User: The target is a sterol-binding protein from Bacteroidota.

Target sequence: MNNEVFDQLKEKAEAAEAIGGTLKFEVGDLIVYVDGSGNSNIVSQENGEADCTITTTAEVLMDLKNGDLNPMMAVMGGKIKIGGDMGLAMKVQTLLG

Starting minibinder: MSLAKLMIIVIAGVIATYLIAFIDKGEDSRDLIRLMRKNYKEYREEAEEAGDEEAIEIIKKMEKKNIKLLKKLLEN

Predicted complex (target, then binder):
Amino acid sequence: MNNEVFDQLKEKAEAAEAIGGTLKFEVGDLIVYVDGSGNSNIVSQENGEADCTITTTAEVLMDLKNGDLNPMMAVMGGKIKIGGDMGLAMKVQTLLG
Amino acid sequence: MSLAKLMIIVIAGVIATYLIAFIDKGEDSRDLIRLMRKNYKEYREEAEEAGDEEAIEIIKKMEKKNIKLLKKLLEN
């Protein structure tokens, strides 16, 4: 489960243009670290500091999908957290789109 | 609610929808597009209630772009 998700995110993110900084996804135990500070995005499971960190869980994502939670409630309740550089957070749509 | 906080909520919702697409392989792609449209409706309603015309226009542009990108992602 986590290995397949990581491999898919890694493949997508490494194919995208470098994001100009470091971005970490924390989804429960799954860590996806995107080092886009160079000429390309280098993706690993390293749990270090990043310029932008996005934190949630699979349970929260499932609650959002099922309609039991909405993004307003998730952010206000601390169930989704975006810390650091918001410019990098906005590049997720380019990174994974 | 401030414009900055609303934008954080919008970004979080977009990120969450993309993460769901990668994590939940058993879900129909039309359900995720419907989820994104529903979330954008709530964002627009919040901005309208606040009377923030600039936020309304930003949210409309973001919805159009992000729906297009999500559809492209789900085609893979």

Advisor: All structures and binding effects here are model predictions, so experiments might show something different.

User: What happens with threonine in place of the binder's Tyr18 and phenylalanine in place of its Leu73?

Advisor: Tyr18 rests against the target's Gln93 and Leu96, while Leu73 only grazes its Lys12 and Leu96. The pair is predicted to weaken binding greatly, leaving no reliable pose. This round cannot separate the two mutations, and the starting design remains the running best.

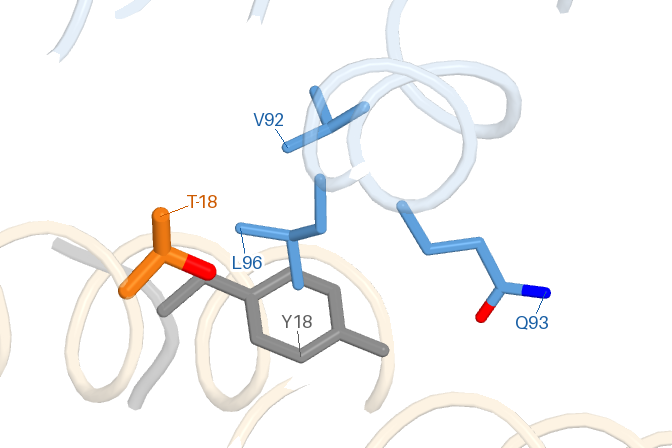
Threonine in place of Tyr18 near Val92, Gln93 and Leu96, with the old side chain gray, the new one orange and target residues blue. Only one of the repeated predictions is pictured each time, with dashes for its possible hydrogen bonds; a bond that most other predictions lack is treated as absent in the text.

User: And glutamine in place of Glu42?

Advisor: Glu42, on the binder's second helix, hydrogen bonds to the target's Asn70. Predicted binding is essentially unchanged, so the mutation is not kept. Gln42 lies against the target's Met72 instead, suggesting that the hydrogen bond is dispensable.

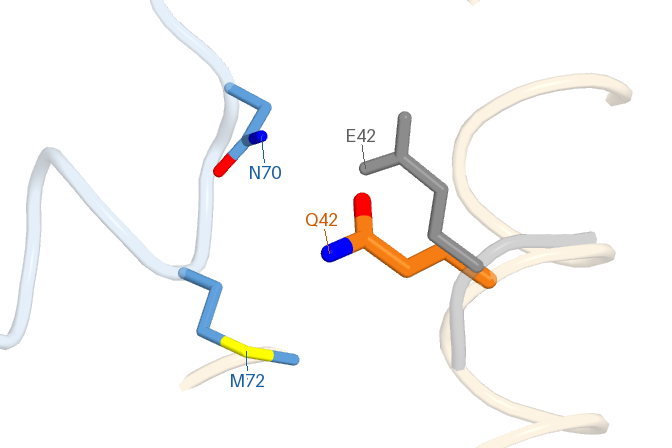
Glutamine in place of Glu42, with the target's Asn70 and Met72.

User: How about asparagine in place of Asp24 and tyrosine in place of Lys25?

Advisor: In this binder loop, Asp24 forms a salt bridge with the target's Lys65, and Lys25 hydrogen bonds to its Gln8. The variant ranks far worse, has no dependable pose and is dropped. Losing the charge pairing could be responsible, but so could the bulky tyrosine.

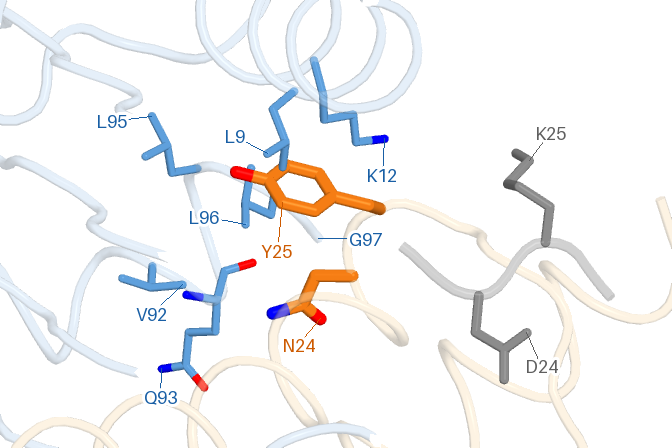
Asparagine in place of Asp24 and tyrosine in place of Lys25, overlaid on the earlier pose, with target residues including Leu9, Lys12 and Leu96.

User: What does threonine in place of Tyr18 do alone?

Advisor: This isolates the first-helix ring that covers the target's Gln93 and Leu96. It is expected to hurt badly, again without a trustworthy pose, and Tyr18 stays. Threonine is probably too short to cover that surface.

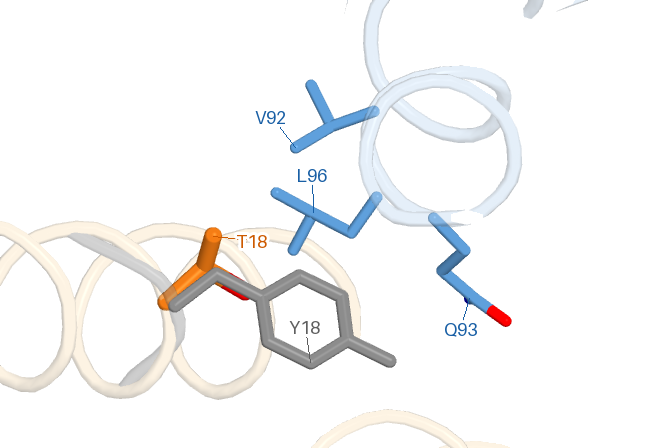
Threonine in place of Tyr18, with the target's Val92, Gln93 and Leu96.

User: What about glutamate in place of Ile8?

Advisor: Ile8, early in the first helix, touches the target's Met86. Predicted binding is improved, making this the running best. Glu8 reaches both Met86 and Val75 on the target, although the binder's Lys25 loses its hydrogen bond. Glutamate's carbon stem may supply the packing while its charge stays in water.

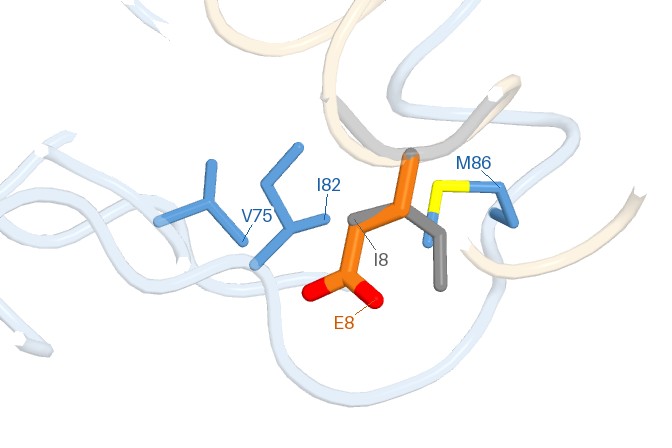
Glutamate in place of Ile8, with the target's Val75, Ile82 and Met86.

User: On that design, what follows from aspartate in place of Glu27 and valine in place of Leu69?

Advisor: Glu27, in the loop, forms a salt bridge with the target's Lys65; Leu69, on the third helix, meets its Gln93. Together the mutations are predicted to strengthen binding, and both enter the running best. Asp27 has no stable target contact, while Val69 sits against the target's Gly97. Elsewhere, the binder's Ile15 picks up Ala89 and its Tyr18 leaves Leu96 and Gly97. Neither mutation can be credited alone, but this salt bridge appears unnecessary.

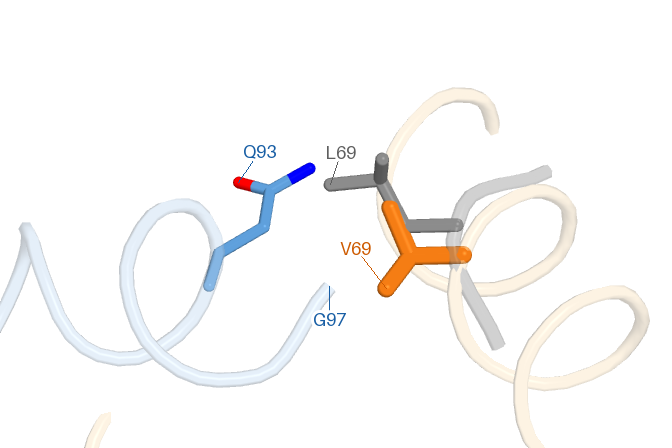
Valine in place of Leu69, with the target's Gln93 and Gly97.

User: And histidine in place of both Tyr18 and Ile20?

Advisor: Tyr18 now contacts the target's Val92 and Gln93, and Ile20 its Leu61 and Lys65. Predicted binding is sharply reduced, with no reliable pose, so both are rejected. Histidine's polar ring may replace this hydrophobic packing poorly at either position.

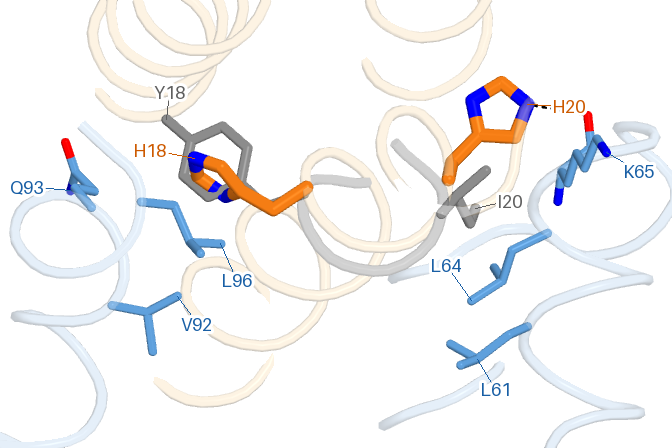
Histidines in place of Tyr18 and Ile20, with target residues including Leu61, Lys65, Val92 and Gln93.

User: How do histidine in place of Phe22 and alanine in place of Leu32 fare?

Advisor: Phe22 nestles among the target's Gln8, Leu9, Lys12 and Leu96; Leu32 just brushes its Lys65. The pair ranks far worse and is discarded. With no clear pose, the cause could be the more polar ring, poorer packing within the binder, or both.

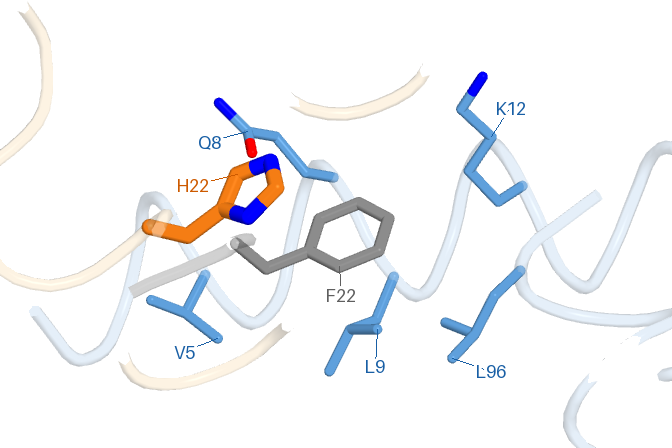
Histidine in place of Phe22, with the target's Val5, Gln8, Leu9, Lys12 and Leu96.

User: What about phenylalanine in place of the binder's Met62?

Advisor: This third-helix methionine makes no consistent target contact. The mutation is expected to hurt greatly and is not adopted. Phe62 does reach the target's Met90, so the contacts don't explain the loss; perhaps the rigid ring crowds the binder's helices.

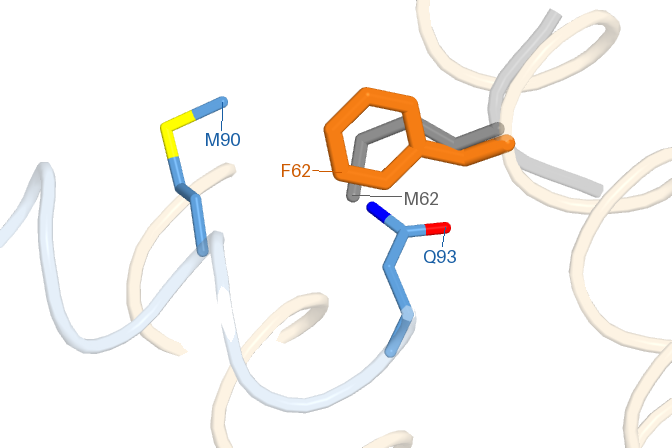
Phenylalanine in place of the binder's Met62, with the target's Met90 and Gln93.

User: And lysine in place of Ala16 with serine in place of Asp28?

Advisor: Ala16 lightly touches the target's Leu61, Leu64 and Ile80, while Asp28, in the loop, has no lasting target contact. Predicted binding is much reduced and no credible pose emerges, so the running best stands. A long, charged lysine plausibly fits badly in that hydrophobic space, though serine may contribute.

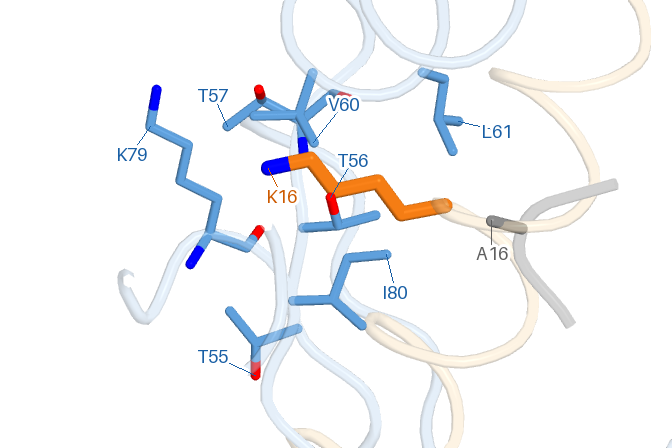
Lysine in place of Ala16, overlaid on the earlier pose, with target residues including Val60, Leu61 and Ile80.

User: What comes of tyrosine in place of Ile9 and lysine in place of Asn66?

Advisor: Ile9 sits on the target's Pro71, Met72 and Val75, and Asn66 on its Gln93. This combination ranks far worse and is set aside. Tyr9 trades Pro71 for Met76, Lys66 hydrogen bonds to Gln93, and the binder's Leu19 loses the target's Phe25. The larger ring may displace the first helix, but its effect is not isolated.

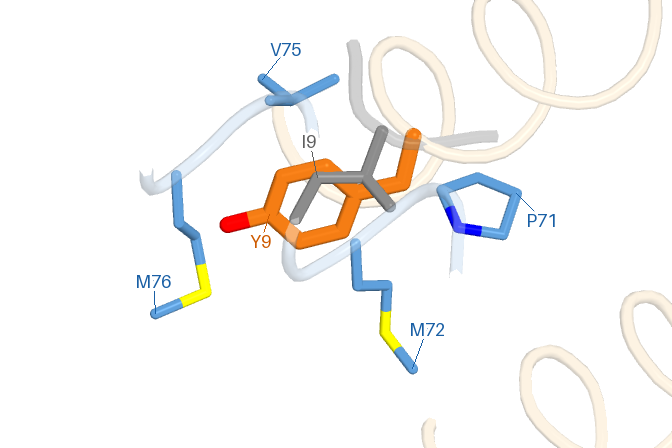
Tyrosine in place of Ile9, with the target's Pro71, Met72, Val75 and Met76.

User: How about methionine in place of Leu32?

Advisor: Leu32, on the second helix, only skims the target's Lys65. The mutation is predicted to weaken binding greatly, so leucine stays. Met32 makes no stable target contact, and other contacts are both gained and lost, offering no clear explanation. Leucine may support the binder's own fold.

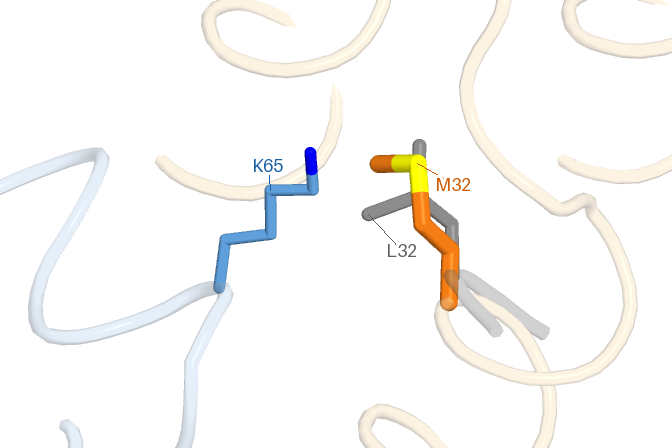
Methionine in place of Leu32, with the target's Lys65.

User: And lysine in place of Gly13?

Advisor: Gly13, in the first helix, makes glancing contact with the target's Pro71. The variant ranks far worse, lacks a reliable pose and is dropped. There is probably too little room for a long, charged side chain.

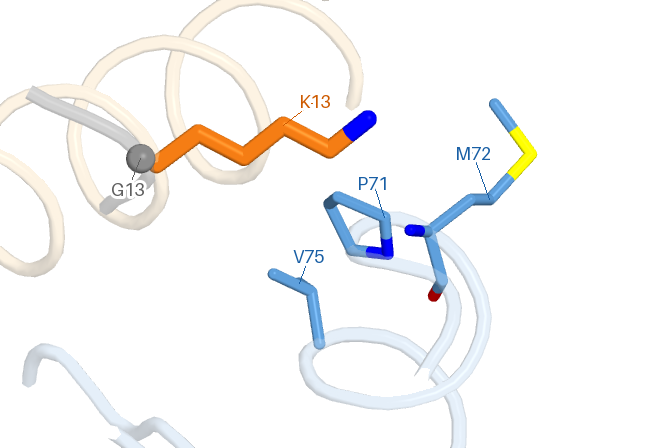
Lysine in place of Gly13, with the target's Pro71, Met72 and Val75.

User: What of leucine in place of Ile11 and valine in place of Ile20?

Advisor: Ile11 fits among the target's Ile82, Met86, Ala89 and Met90, and Ile20 against its Leu61 and Lys65. Predicted binding is reduced, so neither is kept. Leu11 loses Ile82, while Val20 retains both partners. Side-chain shape may matter at position 11, though the smaller valine could also cost packing.

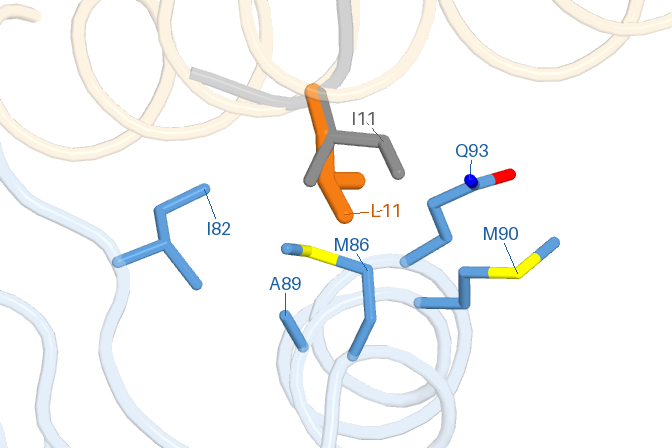
Leucine in place of Ile11, with the target's Ile82, Met86, Ala89, Met90 and Gln93.

User: And threonine in place of both Ile15 and the binder's Lys65?

Advisor: Ile15 contacts the target's Ile54, Ala89 and Val92; the binder's Lys65 leans on the target's Gln93. The pair is expected to help and joins the running best. Thr15 exchanges Ala89 for Phe25, Thr65 scarcely reaches Gln93, and the binder's Tyr18 regains Leu96 and Gly97. A smaller branched residue may seat the helix better, but either mutation could account for the gain.

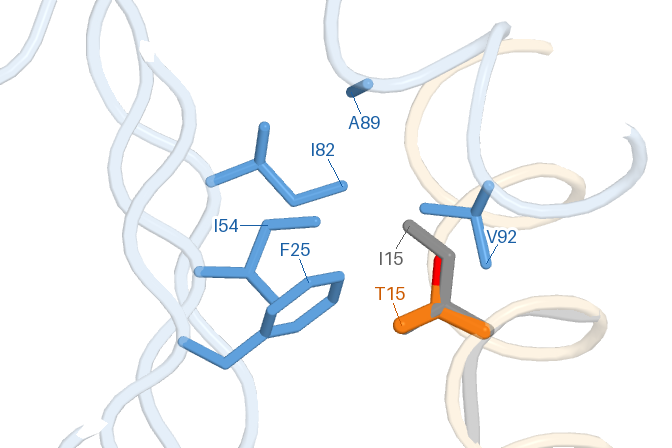
Threonine in place of Ile15, with the target's Phe25, Ile54, Ile82, Ala89 and Val92.

User: What about leucine in place of Lys5 and tryptophan in place of Glu42?

Advisor: Lys5 lies on the target's Met76, and Glu42 now barely reaches its Asn70. Predicted binding is about the same, and neither is carried forward. Leu5 keeps Met76 and Trp42 meets the target's Met72, so extra hydrophobicity here seems to add little.

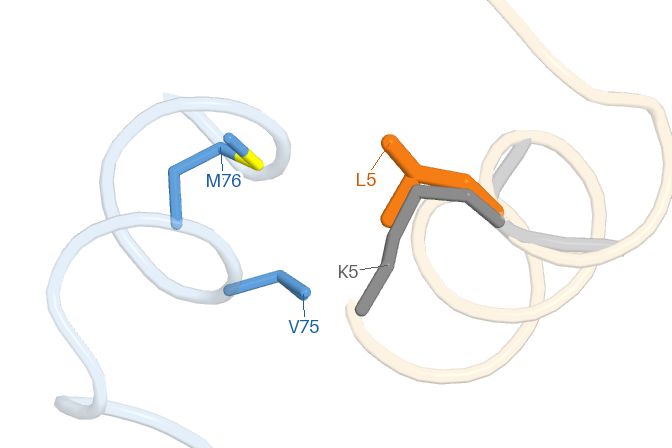
Leucine in place of Lys5, with the target's Val75 and Met76.

User: Which design is best overall, and what does this target want?

Advisor: The best carries Glu8, Thr15, Asp27, Thr65 and Val69. It ranks far better than the start, with a confidently predicted interface.

Final sequence: MSLAKLMEIVIAGVTATYLIAFIDKGDDSRDLIRLMRKNYKEYREEAEEAGDEEAIEIIKKMEKTNIKVLKKLLEN

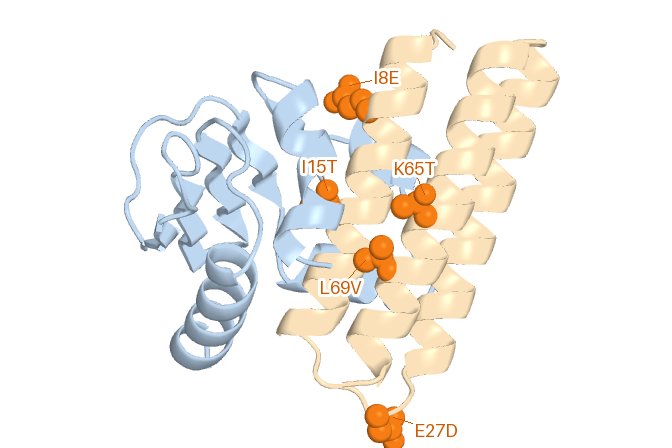
The final complex, with the target pale blue, the binder pale orange and mutated side chains as orange spheres.

The predictions favor a closely fitting, largely hydrophobic first helix. The clearest case is a large ring at binder position 18, over the target's Val92, Gln93 and Leu96. Paired mutations also suggest keeping Phe22 by the target's Leu9 and Leu96, and isoleucines at 9, 11 and 20, against its Pro71, Ile82 and Leu61 respectively. Small residues appear to suit positions 13 and 16, while threonine fits at 15 and glutamate is favored at 8.

Beyond that helix, the best design retains Asp24's salt bridge to the target's Lys65 and hydrogen bonds from Lys25 and Asn66 to the target's Gln8 and Gln93, with Val69 against its Gly97. Position 42 looks tolerant. The predictions argue against shrinking Tyr18, forcing lysine into tight spaces, putting methionine at binder position 32 or phenylalanine at 62, and assuming that an added contact means a better design.